Student: This site mixes two kinds of chemistry. Its loops show tryptophan, tyrosine, leucine and proline, which want to be covered, beside a lysine and several glutamates, which want partners of opposite charge or hydrogen bonds. How does one antibody surface serve both? The target is a DZANK-type domain-containing protein from Deinococcus, and the binder is an antibody Fv with a heavy and a light chain, each numbered straight along its own sequence.
Target: MEHRTEEPVYRTPLRYRLCPKCARAVPISSPEHYCINDGSWLLEACPLCSAPIFSPYACYCASCGEALRAPDRQEDAMNSG
Starting design: VH: QVQLQESGAEVMKPGASVKISCKATGYTITESSMEWMKQRPGGGLEYIGEITPAYDSTYYNEKFKGKATFTADTSSNTAYMQLSSLTSEDSAVYYCARPYDDGFYWGQGTTLTVSS VL: DIELTQSPATLSVTPGDSVSLSCRASQSIWFLLHWYQQKSHEPPRLLIKYYRKLESGIPSRFSGSGSGTDFTLSINSVETEDFGMYFCGQLYNLPLTFGGGTKLEIK

Folding the sequences together gives this model.
């Protein structure tokens, strides 16, 4: 019997929804649209450029560099006032 | 293509109950949550809550606990909202909505009129 | 619950005018605010997500700005199709809440 060459199996990268408060992530196929930790709407894509989120650990948009954590502006807790 | 078809307009008397249906086509209702909204004439939207059929779980805005009850029938791909003990304050348009790309697919709305 | 206060309640304008609509939150909601348009007898239509990102298919005359507690929807050179109701909605916490709306009407 002849040896068959199989085509490589390619996987489409998983997309995630990401909580902008606590960074909890779920796959895009999840029925969840809110973070169970804090009730925040989960980001389905970068809030600036709409690029998908391909890592559950993403802190910044891979396409445009926008932070995926609210707030957009960094505030130092030591300097609050 | 995702579409949400709600049941038709209702005219009800105070103290009655009504059940509004939201039939989904273009997706299976276990793939997402289903949100429910209220809008009085000339007013803004109020969020009633949601059902997540895949998890058999619900969330109710505290304002609507005891007023609204969500169910879903996966065999007919239909979500339901029952409103109980109707008063004139329940007269409104009611929407079902499915989250998508940070927005919603909306039903066409169900007008409920509660009058003596 | 987070309150969203919209002002003005009504804007009467002539096509070609530019307008700004205000939405103020009772606490910081970071960037988690959407703007919606609603025509009579229709469900809302998403215009701007995350206070500044124009939704696909929405004309570039619409824009959003602000953050935190104060948000503005701007329409540069209003067209006749733009008349209707405009709402803001917050995504910061459940329950979702919405502003009371601004009616944009022809003068």

Tutor: One caution first: nobody has made or tested any of these binders, so the structures and the binding effects alike are computed. In the starting model, the heavy chain covers Pro31, His33, Tyr34 and Trp41 of the target, while the light chain covers Lys21, Leu43, Pro47 and Leu48. Each mutant is compared with the working design, the best one so far.

Student: Start with heavy Ser32→Asp, in CDR-H1. Ser32 sits beside the target's Pro31 and His33 but makes little contact. What does the swap do?

Tutor: It ranks about level with the working design, which stays as it is. Asp32 gains a hydrogen bond to His33 and rests against it. Meanwhile neighboring heavy Ser33 loses its backbone-to-backbone hydrogen bond with Pro31. The gain and the loss may roughly cancel.

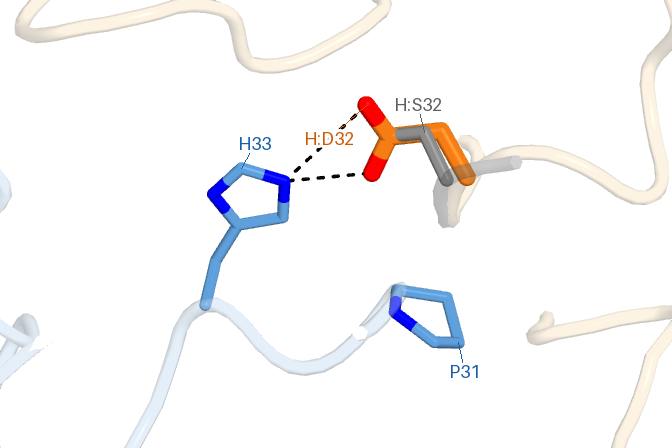
Heavy Ser32→Asp in close-up, with the old side chain gray, the new one orange, and the target's Pro31 and His33 blue. Dashes in these pictures mark polar contacts in a single prediction; the description keeps to bonds found in a majority of the models.

Student: Next is a light-chain pair, Phe31→Tyr/Leu91→Asn. Phe31, in CDR-L1, covers Leu43 and Pro47. Leu91, in CDR-L3, lies on Trp41 and pairs with it backbone to backbone.

Tutor: No real change is predicted, so neither swap is kept. Tyr31 holds on to Pro47 and adds a hydrogen bond to Glu66, but lets go of Leu43. Asn91 still touches Trp41 without the backbone pairing. Tyrosine's added polar group plausibly suits Glu66, though the paired result can't show what each swap is worth.

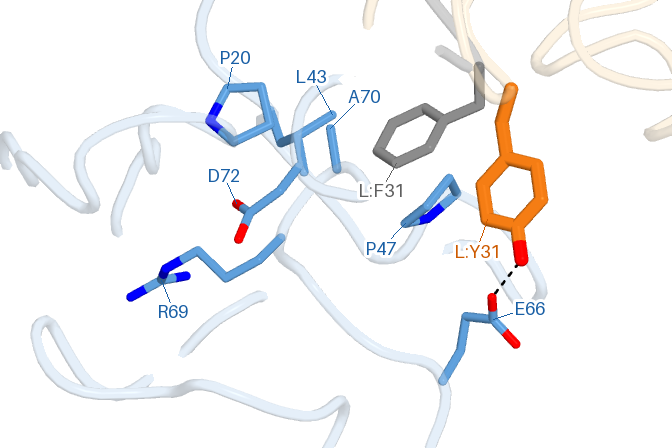
Light Phe31→Tyr in close-up, with target residues including Leu43, Pro47 and Glu66.

Student: What about heavy Glu31→Asp, at the edge of CDR-H1 near the target's Ser30 and Pro31?

Tutor: This mutant scores neither clearly above nor clearly below the working design, which carries on unchanged. Glu31 has only slight contact with the target, and so does Asp31. The charge is the same and the side chain merely shorter, so a small effect is unsurprising.

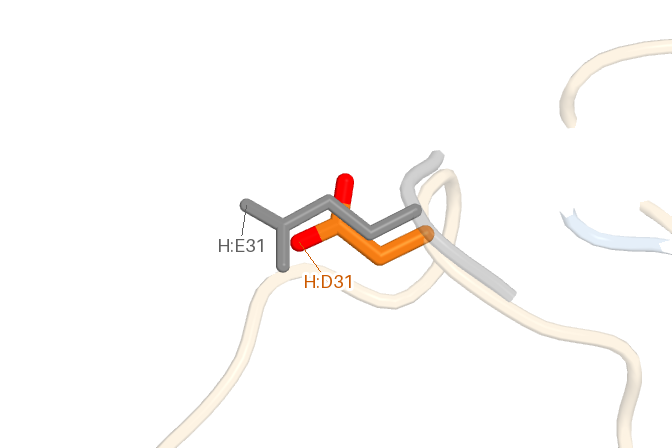
Heavy Glu31→Asp in close-up, with no target residue near enough to be drawn.

Student: Now heavy Pro99→Ile/light Tyr92→Arg. Pro99, in CDR-H3, rests on His33 and Trp41. Tyr92, in CDR-L3, lies against Lys21 and hydrogen-bonds to it through its backbone.

Tutor: It is expected to be a far weaker binder, and both swaps are dropped. The model can't place this mutant on the target with any confidence, so there are no new contacts to read. One likely problem is that Arg92 brings a positive charge towards Lys21, which is also positive. What Ile99 contributes stays unknown.

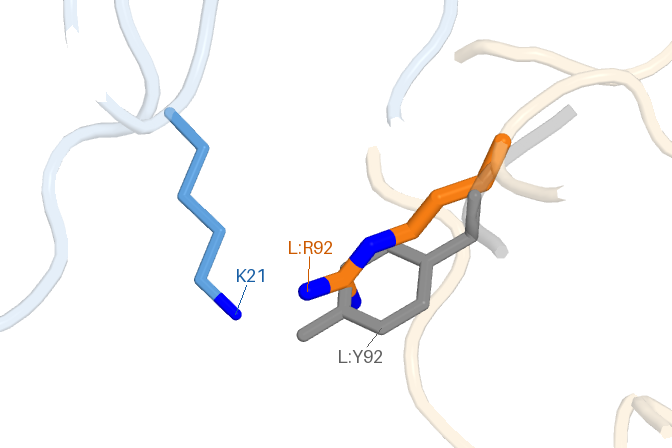
Light Tyr92→Arg in close-up, with the target's Lys21.

Student: Then two heavy-chain swaps together, Thr52→Ile/Asp102→Glu. Thr52, in CDR-H2, sits on Pro31; Asp102, in CDR-H3, grazes Trp41 and Glu44.

Tutor: This mutant is predicted to bind better, and it becomes the working design. Ile52 stays on Pro31, where its greasier side chain may suit the proline. Glu102 keeps the negative charge and makes only light contact, now with Ala45. Light Trp30 also moves, leaving Lys21 for Ala67, Leu68 and Arg69. The two swaps can't be credited separately.

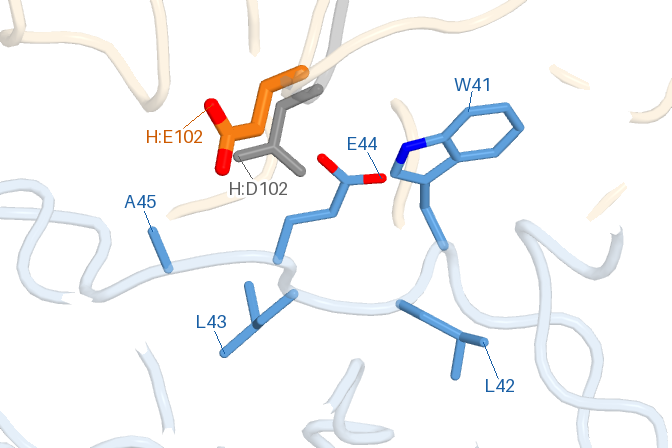
Heavy Asp102→Glu in close-up, with target residues including Trp41, Glu44 and Ala45.

Student: With those two in place, try light Leu96→Ile. Leu96 is in CDR-L3 and now lies on Trp41.

Tutor: The ranking hardly moves, and Leu96 stays. Ile96 covers Trp41 as well, which makes sense for a greasy side chain of the same size. Light Trp30 does lose Ala67 and Leu68 in this model, with no visible penalty in the ranking.

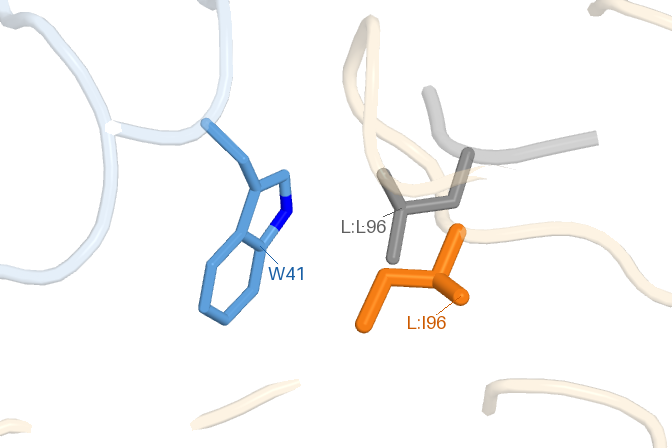
Light Leu96→Ile in close-up, with the target's Trp41.

Student: Next, heavy Pro99→Thr/light Leu94→Met. Pro99 still covers His33 and Trp41. Leu94, in CDR-L3, covers Tyr34 and Gly39 and pairs with Gly39 backbone to backbone.

Tutor: The pair ranks lower, so the working design keeps Pro99 and Leu94. The contacts don't say why: Thr99 still reaches His33 and Trp41, and Met94 keeps every contact Leu94 had. The predicted loss is plain, its cause is not, and either swap could be behind it.

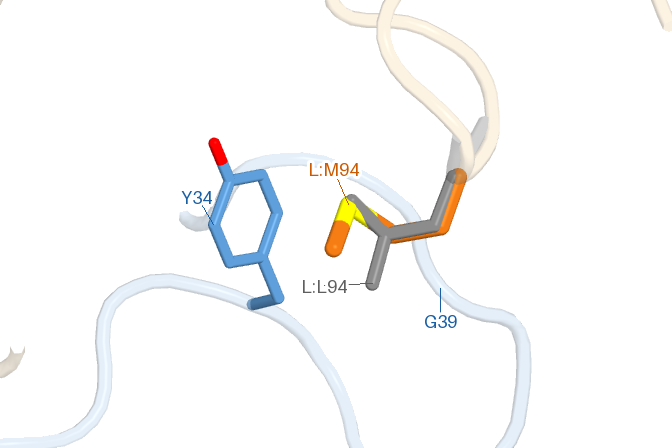
Light Leu94→Met in close-up, with the target's Tyr34 and Gly39.

Student: How about heavy Glu102→His/light Arg52→Val? Glu102 only grazes Ala45 at this stage, while Arg52, in CDR-L2, forms a salt bridge with Glu66 and lies along Leu48.

Tutor: Binding is predicted to be about the same, and neither swap is adopted. That is surprising on the light side, because Val52 has no lasting contact and the salt bridge is gone. His102 has no steady partner either. The contacts don't explain why so little changes; one swap may be masking the other.

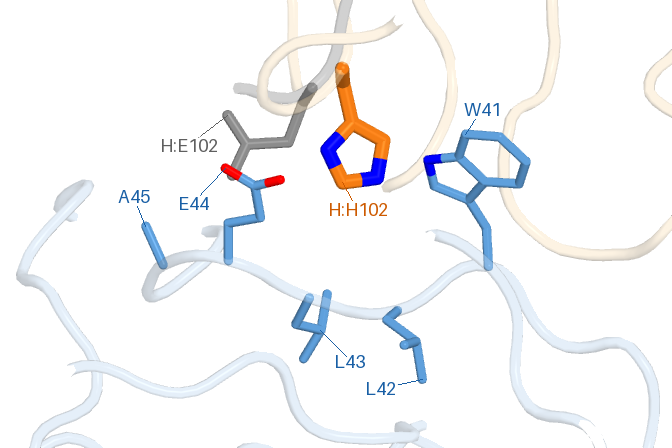
Heavy Glu102→His in close-up, with target residues including Trp41, Glu44 and Ala45.

Student: Now two light-chain tyrosines, Tyr50→Asp/Tyr92→Lys. Tyr50, in CDR-L2, covers Leu43 and Pro47. Tyr92 lies on Lys21, and its backbone hydrogen-bonds to Lys21 and Ser40.

Tutor: This mutant scores far below the working design, which is left alone. Asp50 finds no steady contact, and Lys92 leaves Lys21, pairing through its backbone with Trp41 instead. The whole pose shifts, and heavy Glu50 loses Tyr34. A likely reason is that each swap puts a charge where an aromatic ring was: Asp50 by greasy residues, Lys92 by a lysine. Their shares can't be separated.

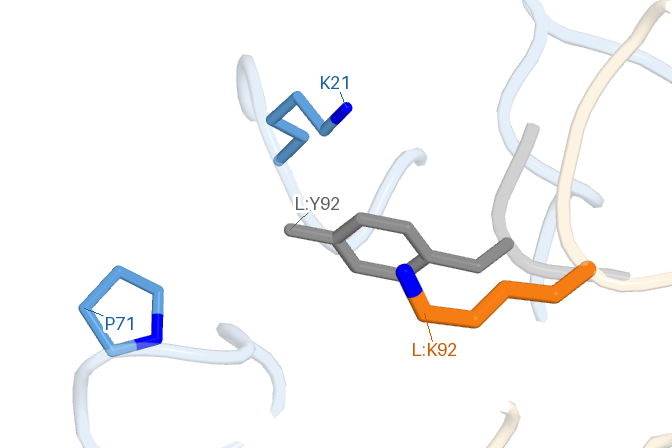
Light Tyr92→Lys in close-up, with the target's Lys21 and Pro71.

Student: Light Trp30→Ile/Asn93→Ser comes next. Trp30, in CDR-L1, spreads over Pro20, Ala67, Leu68, Arg69, Ala70 and Pro71. Asn93, in CDR-L3, hydrogen-bonds to Lys21.

Tutor: The double mutant ranks better, and both swaps are carried forward. Yet their own contacts shrink: Ile30 keeps only Ala70, and Ser93 has just loose contact around Lys21. The gains are elsewhere. Heavy Glu35 now hydrogen-bonds to Tyr34 and rests on it, and light Leu32 settles on Pro20. Those new contacts may outweigh the lost ones, but the credit can't be divided.

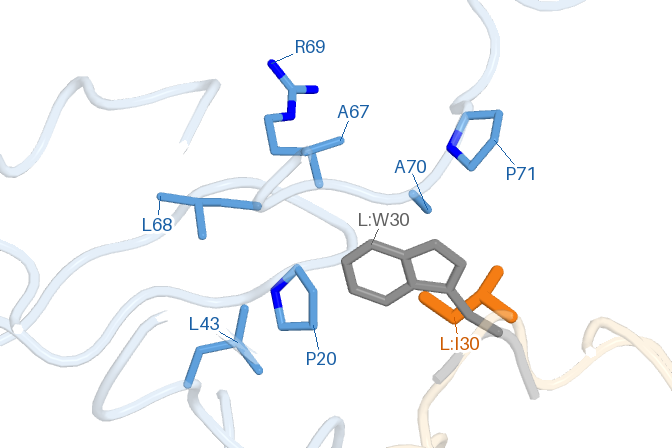
Light Trp30→Ile in close-up, with target residues including Pro20, Leu68 and Ala70.

Student: Does the framework matter? Consider light Lys49→Tyr, next to the target's Ser50.

Tutor: It does here: the Tyr49 mutant is expected to be a weaker binder, so Lys49 stays. Both side chains make only slight contact with Ser50. The differences are around it, where light Leu32 comes off Pro20 and light Arg52 off Leu48, while light Lys53 gains a hydrogen bond to the backbone of Leu48. The lost contacts may account for the drop.

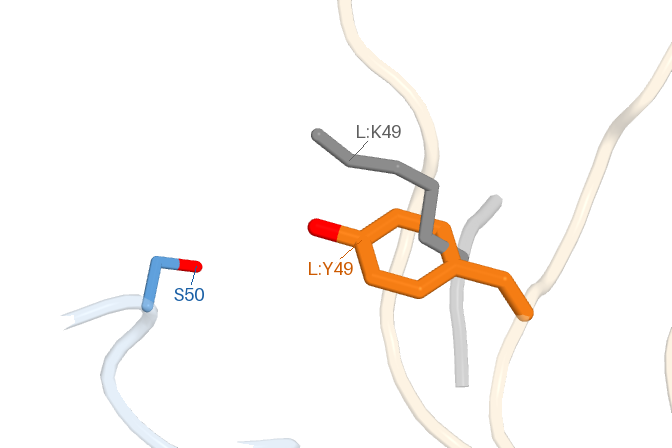
Light Lys49→Tyr in close-up, with the target's Ser50.

Student: Back to CDR-H3, with heavy Glu102→Ile/light Lys53→Val. In the current model Glu102 hydrogen-bonds to Trp41 and to the backbone of Glu44 and Ala45. Lys53, in CDR-L2, lies on Leu48.

Tutor: That one ranks far worse, and the working design keeps both residues. Ile102 has only faint contact with Trp41, whereas Val53 still covers Leu48. An isoleucine side chain can't make Glu102's hydrogen bonds, which probably hurts. That also fits the His102 result, since Glu102 had little contact to lose then. Still, Val53 came along, so the case isn't closed.

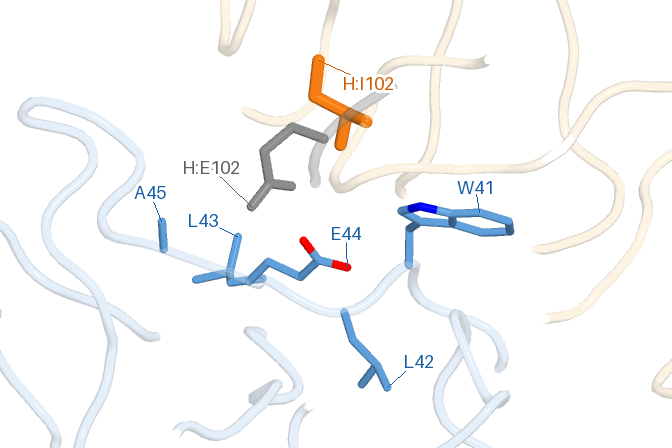
Heavy Glu102→Ile in close-up, with target residues including Trp41, Glu44 and Ala45.

Student: And light Phe31→Ile/Leu91→Ile? Phe31 now covers Pro20, Leu43 and Pro47, and Leu91 still pairs with Trp41.

Tutor: It is predicted to bind much worse, and it is set aside. Ile31 keeps only Pro47. Ile91 still touches Trp41 but loses the backbone pairing. The pose shifts too, and heavy Glu35 lets go of Tyr34. Isoleucine is smaller than phenylalanine and probably covers this greasy patch less well, though Ile91 may share the blame.

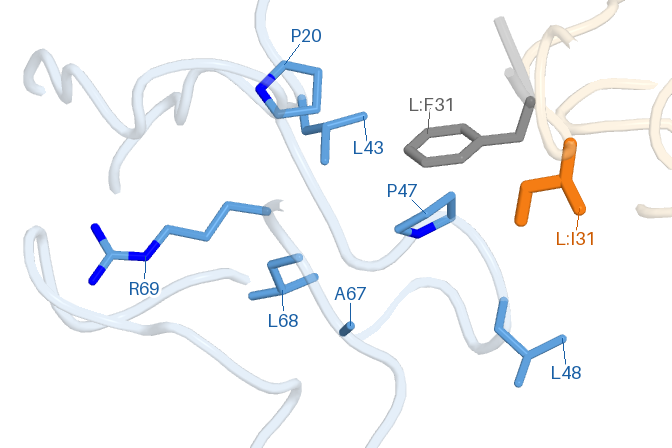
Light Phe31→Ile in close-up, with target residues including Pro20, Leu43 and Pro47.

Student: What if heavy Tyr55, the CDR-H2 residue lying on Pro31 and Glu32, is changed by Tyr55→Trp?

Tutor: The mutant ranks neither higher nor lower to any meaningful degree, so Tyr55 remains. Trp55 covers the same two residues, and one large aromatic appears to do the job of the other. Light Ile30 loses Ala70 in this model, without a clear cost.

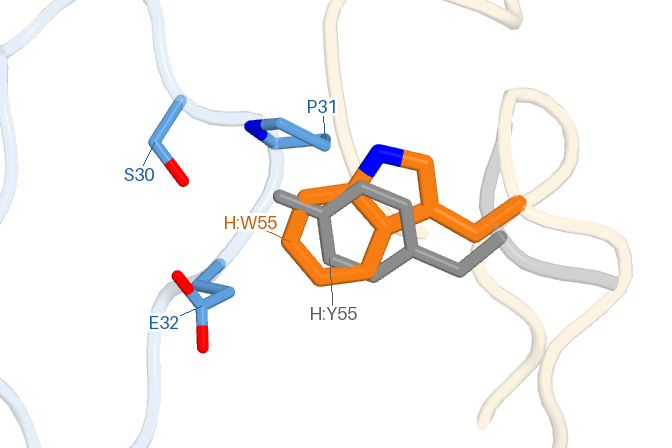
Heavy Tyr55→Trp in close-up, with the target's Ser30, Pro31 and Glu32.

Student: Now heavy Phe104→Leu/light Tyr92→Arg. Phe104, in CDR-H3, lies on Trp41, and Tyr92 is still against Lys21.

Tutor: The pair scores far below the working design, and nothing is kept. Again the model finds no placement it trusts. Arg92 has now appeared with two different partners, with a large predicted loss each time. That fits repulsion from Lys21 but doesn't prove it, as Leu104 also gives up an aromatic ring facing Trp41.

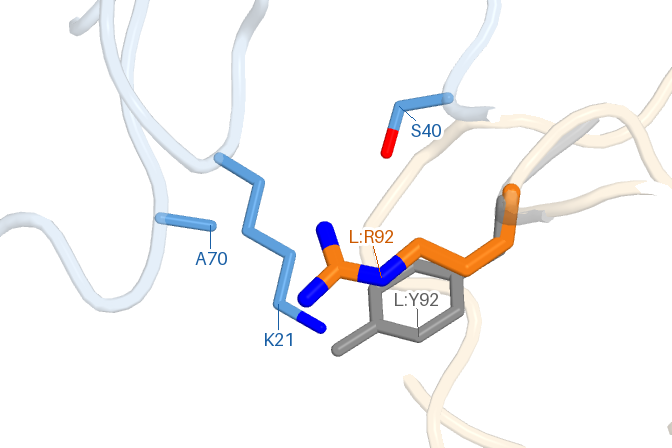
Light Tyr92→Arg beside heavy Phe104→Leu, in close-up with the target's Lys21, Ser40 and Ala70.

Student: Take heavy Gly103→Asn alone. Gly103 is in CDR-H3 and just grazes Trp41.

Tutor: Asn103 gives a mutant that ranks higher, and it joins the working design. The contacts offer no reason: Asn103 has no steady partner on the target, and heavy Ser32 even loses a hydrogen bond to His33. As a lone swap, it does earn the predicted gain, but the cause remains open.

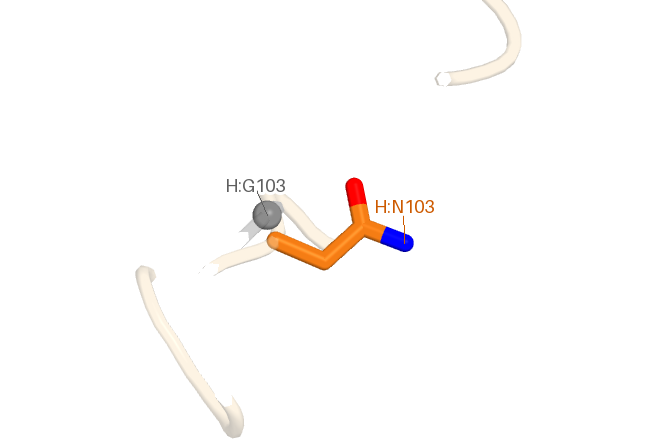
Heavy Gly103→Asn in close-up, with no target residue near enough to be drawn.

Student: With Asn103 in place, consider light Ile30→Gln/Leu91→Phe. Ile30 rests on Ala70, and Leu91 covers Trp41 and pairs with its backbone.

Tutor: A much weaker binder is expected, so both swaps are rejected. Locally little seems wrong, as Gln30 still touches Ala70 and Phe91 keeps both of Leu91's contacts. The losses are further off: heavy Glu35 releases Tyr34, and light Phe31 releases Pro20. Phenylalanine's extra bulk may disturb the fit, but polar Gln30 could equally be at fault.

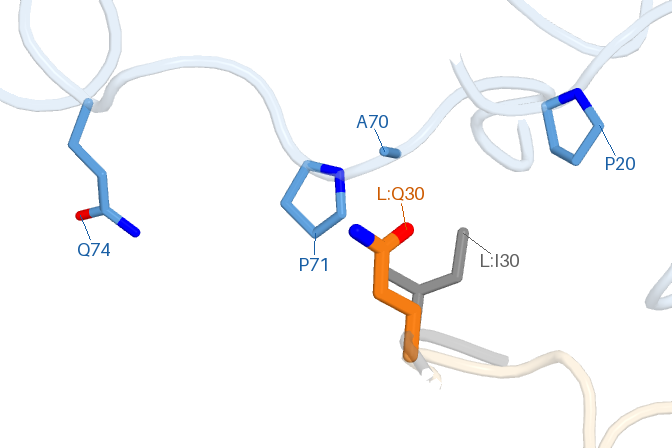
Light Ile30→Gln in close-up, with target residues including Pro20, Ala70 and Pro71.

Student: And heavy Ile52→Leu/light Leu32→Ile? Ile52 sits on Pro31, and Leu32, in CDR-L1, sits on Pro20.

Tutor: The predicted ranking falls a long way, and the working design stands. Leu52 moves off Pro31 onto Glu32, while Ile32 remains on Pro20. Heavy Glu35 also comes away from Tyr34. All these side chains are equally greasy and alike in size, so shape may be what counts, but the pair doesn't reveal at which position.

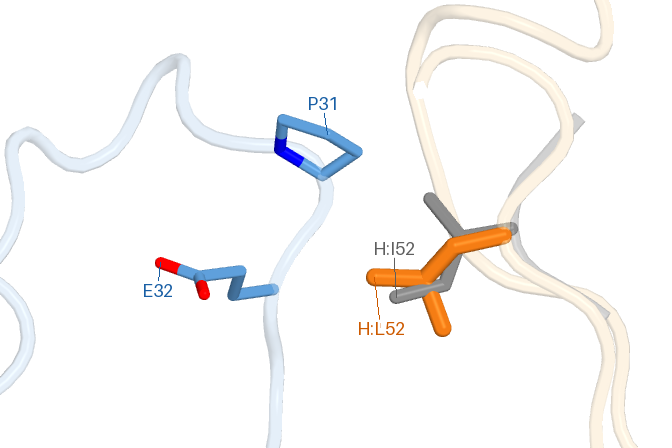
Heavy Ile52→Leu in close-up, with the target's Pro31 and Glu32.

Student: So which design is best overall, and how does it differ from the start?

Tutor: It is the working design as it now stands, with heavy Thr52→Ile, Asp102→Glu and Gly103→Asn, and light Trp30→Ile and Asn93→Ser. It ranks far better than the starting design, and its predicted interface is a confident one.
Final design: VH: QVQLQESGAEVMKPGASVKISCKATGYTITESSMEWMKQRPGGGLEYIGEIIPAYDSTYYNEKFKGKATFTADTSSNTAYMQLSSLTSEDSAVYYCARPYDENFYWGQGTTLTVSS VL: DIELTQSPATLSVTPGDSVSLSCRASQSIIFLLHWYQQKSHEPPRLLIKYYRKLESGIPSRFSGSGSGTDFTLSINSVETEDFGMYFCGQLYSLPLTFGGGTKLEIK

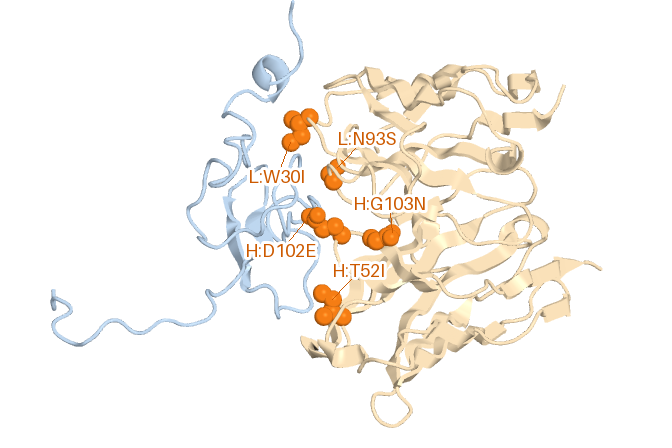
The whole final complex, with the target pale blue, the binder pale orange, and the side chains that differ from the start as orange spheres.

Student: What does this target want from a binder, then?

Tutor: The predictions favor greasy and aromatic cover over the exposed loops, with polar groups at a few chosen points.

On the heavy chain, position 52 favors isoleucine on Pro31, and position 55 a large aromatic, tyrosine or tryptophan, across Pro31 and Glu32. Pro99 and Phe104 cover Trp41 and are best kept, though their replacements were only tried in pairs. Glutamate looks good at 102, where it can hydrogen-bond to the backbone of Glu44; isoleucine there coincided with a large loss. Asn103 helps for reasons the contacts don't show.

On the light chain, position 31 favors an aromatic ring near Leu43 and Pro47, and Leu91 suits Trp41 while pairing with its backbone. Tyr50 covers Leu43 and Pro47, where a swap to aspartate was part of a heavy loss. Tyr92 belongs beside Lys21, and arginine or lysine there is the clearest thing to avoid: all three mutants carrying one rank far worse, though each had a second swap. Lys49 is worth keeping even with little contact of its own.

Two cautions remain. More contact isn't always better, since the smaller Ile30 and Ser93 came in together with a predicted gain. And the salt bridge from light Arg52 to Glu66 looks useful, yet the one mutant without it ranks about the same.